# A helical minibinder against a MaoC-like domain

The binder covers a largely helical surface of a MaoC-like domain-containing protein, where nonpolar side chains lie among polar and charged ones, bordered by strands and loops. The 85-residue minibinder meets it mainly with its third and fourth helices and the loop between them. All structures and binding effects described here are computed, and none has been measured.

Target sequence: MTPTKPRPTTAHIVLDKTFSQADFDAFARLSGDDNPIHVDPDFAAGTRFAKTVAHGALLCSVLRGLVAQIRPAARQIRQDTQYPAPSPVGEPLRFEAETTGETPDGMVIALKVTRLGDGVVTCLGQTEVTA

Starting binder: GIEEKAEELAERIEEIGEEYEDDEEEIKERINELLEEAEKDPELREVVKALRYFVAKGWSPEILAGLLAAAAAQQAQFLARQALQ

Each mutant is compared with its parent, the best design so far, and its substitutions are discarded unless it becomes the new parent.

## Helix 4 along the target helices

Q74W replaces a binder glutamine that touches target S31 and hydrogen-bonds to D33. Predicted affinity is about the same. The tryptophan lies against target S31, G32 and D33, so added packing may offset the lost hydrogen bond.

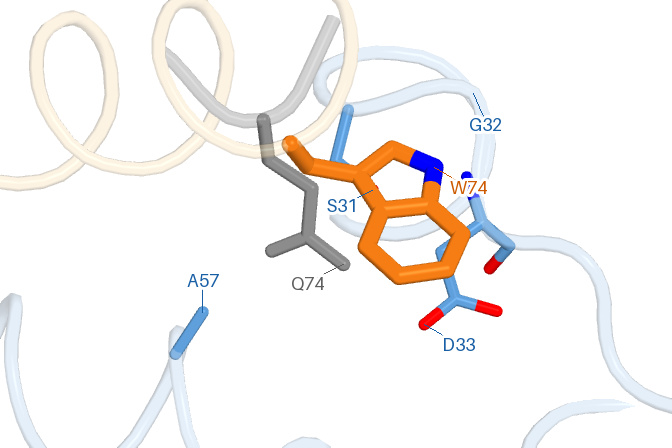
Q74W beside target S31, G32 and D33, with the old side chain gray, the new one orange and target residues blue. Throughout, dashed lines are the polar contacts of just the one model drawn; only those that persist from model to model count as bonds in the text.

L67I, A70R and A71V come together. Binder L67 rests on target F27 and S61, A70 grazes A57 and S61, and A71 meets L30 and S31. The mutant is predicted to weaken binding greatly. I67 keeps the same partners, R70 reaches target C60 and V71 adds F27. Branched side chains may fit poorly here, though no single substitution can be blamed.

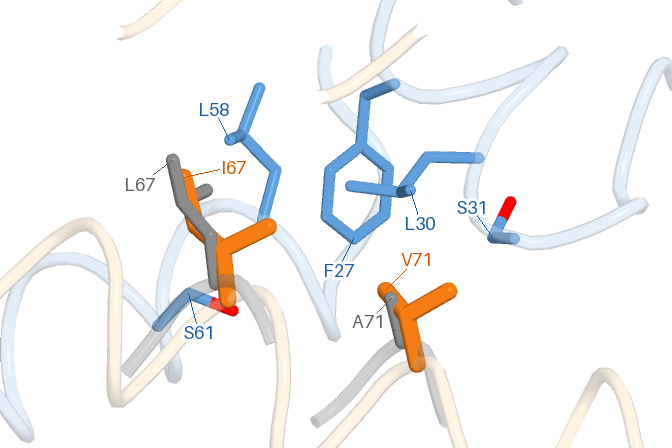
L67I and A71V with target F27, L30, S31 and S61.

A70I alone enlarges the alanine that skims target A57 and S61. The modelled interaction gets stronger, and this mutant becomes the parent. Isoleucine settles against target A57, C60 and S61, probably filling space that alanine leaves empty, while binder W59 gains contact with target D23.

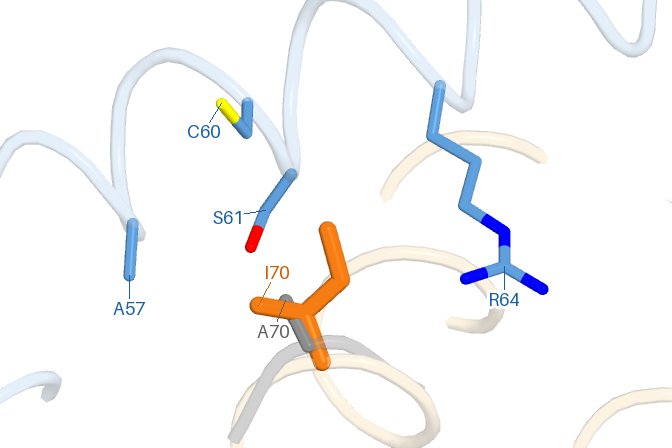
A70I with target A57, C60 and S61.

G66W puts a large ring where the binder's glycine brushes target S61 and R64. It is computed to be unfavorable. The ring contacts both, but binder W59 loses target D23 and Q74 loses S31, suggesting that the bulk shifts the binder.

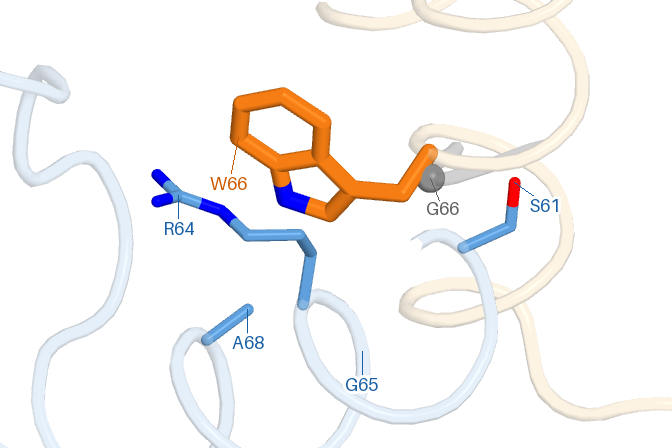
G66W with target S61, R64, G65 and A68.

The next mutant combines E18D, I70T and A71Q. Binder E18 lies at the fringe of target P72, I70 covers A57, C60 and S61, and A71 touches L30. Predicted affinity is lower. D18 remains peripheral and Q71 meets target L30 and S31, while T70 retains only A57. Reduced packing by the smaller, more polar threonine is a plausible contributor.

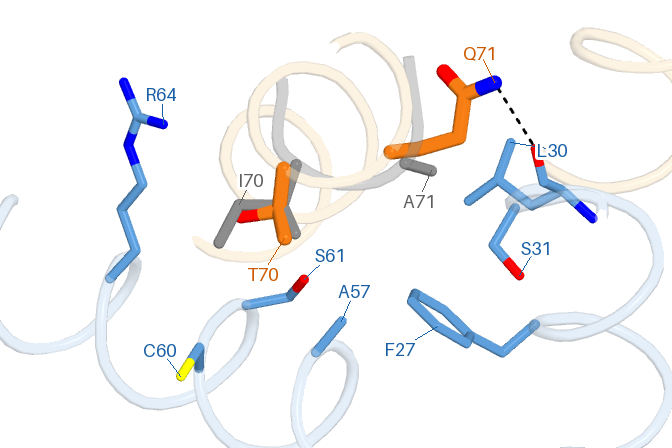
I70T and A71Q with target L30, S31, A57, C60 and S61.

## The connecting loop and its neighbors

W59F, E62I and I70A alter a loop tryptophan lying on target K17, F19, D23 and L58, a glutamate against G65, A68 and Q69, and the isoleucine over A57, C60 and S61. They are expected to reduce affinity sharply. F59 keeps only target K17, I62 only G65 and A70 only S61, so the cost may be spread over all three sites.

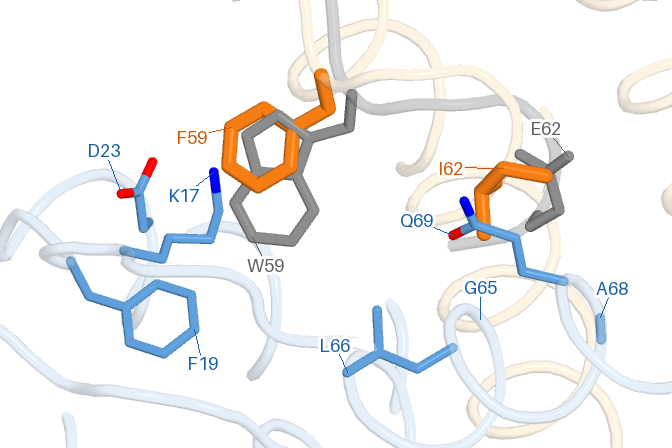
W59F and E62I with target K17, F19, D23, G65, A68 and Q69.

I63K, I70A and Q74D change the binder's contact with target V62, its cover over A57, C60 and S61, and its hydrogen bond to D33. The modelled interaction gets much weaker. K63 meets target G65 instead, A70 loses C60, and D74 brings negative charge close to D33. Binder W59 also loses most of its partners. Repulsion and lost packing probably both contribute.

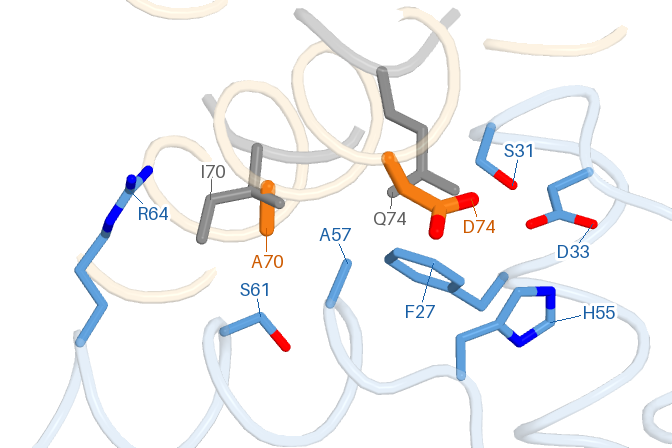
Q74D and I70A with target S31, D33, A57 and S61.

## The rim and helix 3

E14Y replaces a helix 1 glutamate that only skirts target A68 and A73. Predicted binding is essentially unchanged. The tyrosine just grazes target A68 and P72, apparently too lightly to matter.

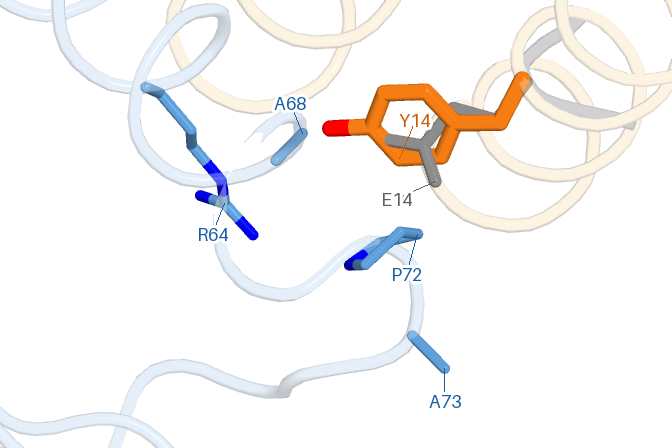
E14Y near target A68, P72 and A73.

Y53L, F54Y and A69K are made together. Binder Y53 lies along target A22, D23 and A26, hydrogen-bonding to D23; F54 contacts A26 and F27; A69 brushes R64. The set is computed to be neutral. L53 loses the hydrogen bonds, but Y54 bonds to the target backbone at D23 and F27, and binder K57 forms a salt bridge with D23. K69 sits near the like-charged target R64. Gains and losses may cancel.

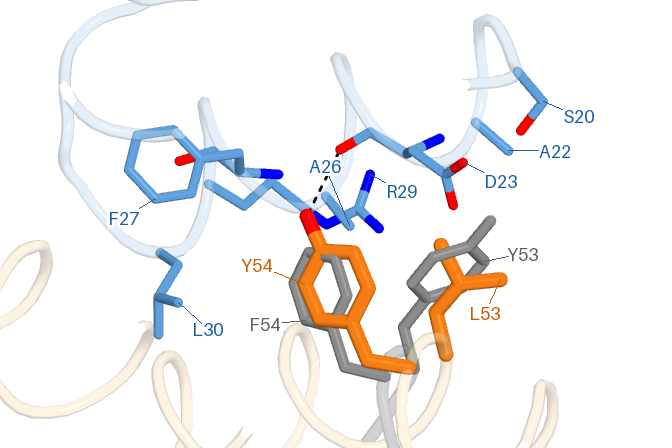
Y53L and F54Y with target A22, D23, A26 and F27.

F78L shrinks a binder side chain resting on target G32. Predicted affinity hardly moves. Leucine makes only glancing contact there, suggesting that the ring contributes little.

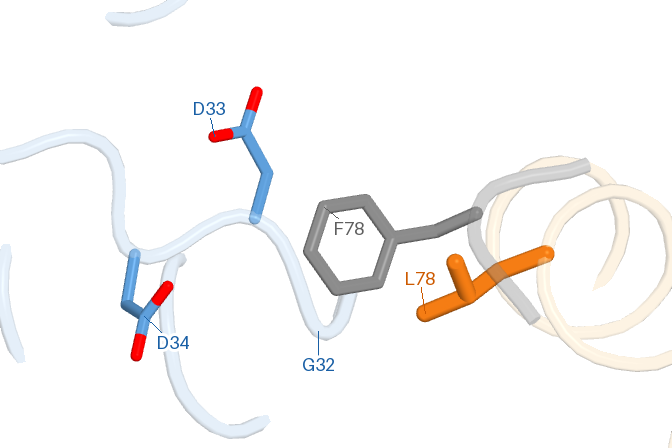
F78L with target G32, D33 and D34.

K57I, W59F and I70A replace a lysine at the edge of target D23, the tryptophan on K17, F19, D23 and L58, and the isoleucine on A57, C60 and S61. Predicted affinity is far lower. I57 stays marginal, F59 holds only target K17, and A70 only A57. Undoing A70I probably explains part of the loss, and the smaller ring may add to it.

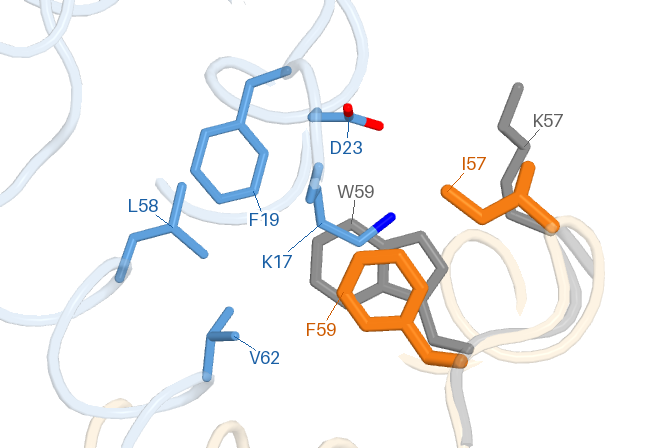
W59F and K57I with target K17, F19, D23 and L58.

## Around target L30 and V62

In V47L, G66A and Q75R, the old binder residues respectively graze target L30, skim S61 and R64, and contact S31. The combination is predicted to strengthen binding and becomes the parent. L47 now presses on target L30, A66 fits against S61 and R64, and R75 hydrogen-bonds to the backbone of R29 and L30. Arginine suits exposed carbonyls near a helix end, and a methyl group may fit where tryptophan crowds, but the individual contributions are unresolved.

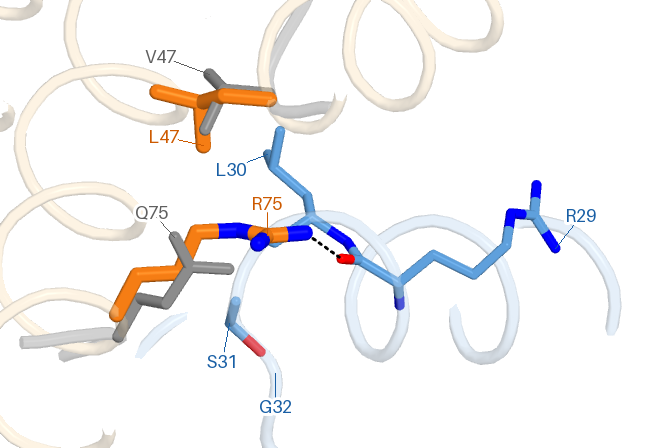
Q75R and V47L with target R29, L30 and S31.

E7G, A50L and I63K change a binder glutamate with no lasting target contact, an alanine against target R29 and L30, and the isoleucine on V62. The mutant is computed to be highly unfavorable. L50 keeps the same partners, while K63 touches target L15 and V62 and approaches the positive K17. Repulsion is one possible cause, as are crowding by L50 and a helix loosened by glycine.

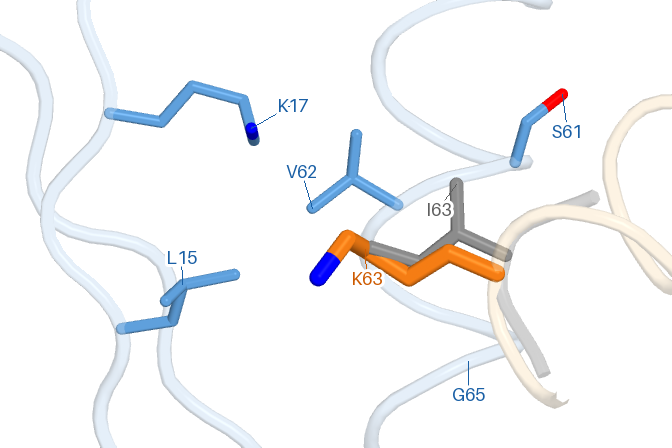
I63K with target L15, K17 and V62.

L47P, Y53F and A71K affect the leucine on target L30, the tyrosine bonded to D23, and the alanine against L30 and S31. Together they are predicted to weaken binding severely. P47 and K71 make only faint contact, F53 keeps its packing without the hydrogen bonds, and binder L51 and R75 both lose their hold on target L30. Proline may distort helix 3, and lysine may suit this partly nonpolar patch poorly.

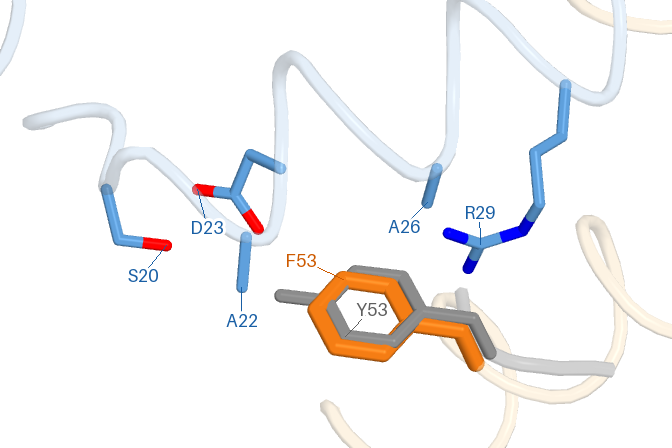
Y53F with target A22, D23 and A26.

## Helix 1 and the far end of helix 4

E14F, A69V and Q74I replace binder residues that in this parent only brush the target: E14 at A68 and A73, A69 at R64, and Q74 at F27, S31 and A57. The mutant is expected to enhance affinity and becomes the parent. F14 lies on target P72, I74 nestles against F27 and S31, and V69 makes no lasting contact. Added nonpolar packing is the likely reason, though no substitution is tested alone.

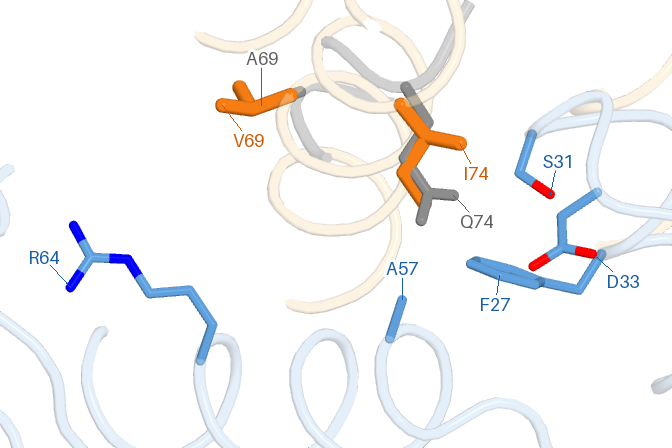
Q74I and A69V with target F27, S31, A57 and R64.

E19L changes a binder glutamate that has no persistent partner on the target. The modelled interaction stays about as strong. Leucine finds no partner either, consistent with a position outside the interface.

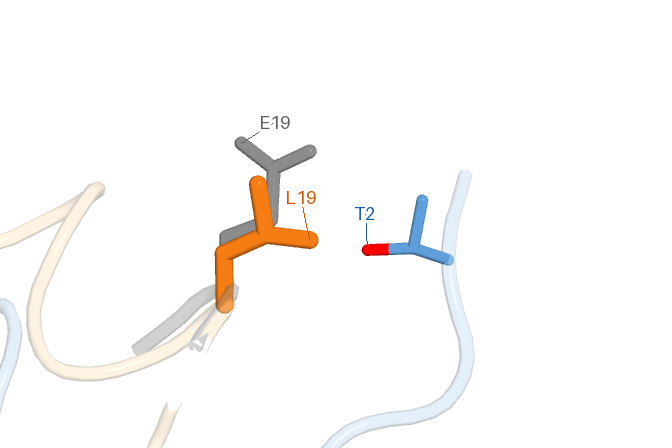
E19L with target T2.

F78T removes the binder ring that now lies over target G32 and D33. It is computed to make little difference. Threonine has no stable target contact, which again suggests that this position is dispensable.

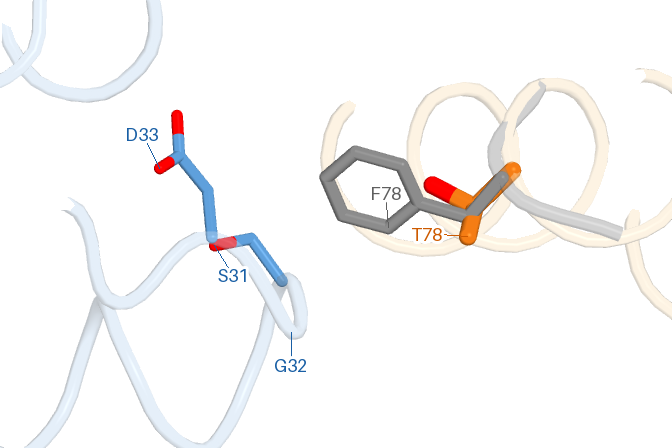
F78T with target S31, G32 and D33.

F14K, L51Q and A71L replace the binder's phenylalanine on target P72, leucine on L30, and alanine on L30 and S31. Predicted affinity is much lower. K14 hydrogen-bonds to the backbone of target P72 and L71 adds F27, but Q51, L47 and L67 all lose their packing against L30. Added polarity at 51 and bulk at 71 may both disturb this cluster.

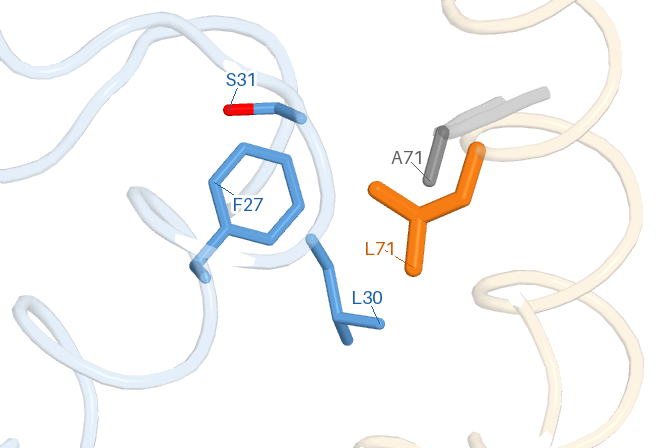
A71L with target F27, L30 and S31.

## What the surface asks of a binder

The best design carries E14F, V47L, G66A, A69V, A70I, Q74I and Q75R. Its predicted binding is far stronger than the starting binder's, and its interface is modelled with confidence.

Final binder: GIEEKAEELAERIFEIGEEYEDDEEEIKERINELLEEAEKDPELRELVKALRYFVAKGWSPEILAALLVIAAAIRAQFLARQALQ

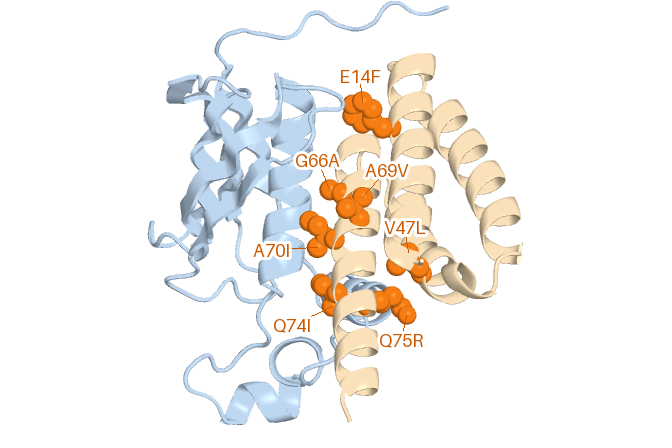
The final complex, with the target pale blue, the binder pale orange and side chains that differ from the start as orange spheres.

The predictions favor nonpolar cover over target F27 and L30, supplied by binder L47, L51, F54, L67 and I74, with small alanines at 50 and 71. The clearest single gain is binder I70 against target A57, C60 and S61. The best design also places W59 on target K17, F19 and L58, I63 on V62, and F14 on P72. Its hydrogen bonds run from binder Y53 to target D23, although an alternative arrangement is tolerated, and from R75 to the backbone of R29 and L30. Binder positions 19 and 78 appear permissive.

The predictions disfavor tryptophan at binder position 66 and a return to alanine at 70. On evidence from combined substitutions only, they also argue against a smaller ring at 59, larger side chains at 50 or 71, proline at 47, glutamine at 51, lysine at 63 near target K17, and aspartate at 74 beside target D33.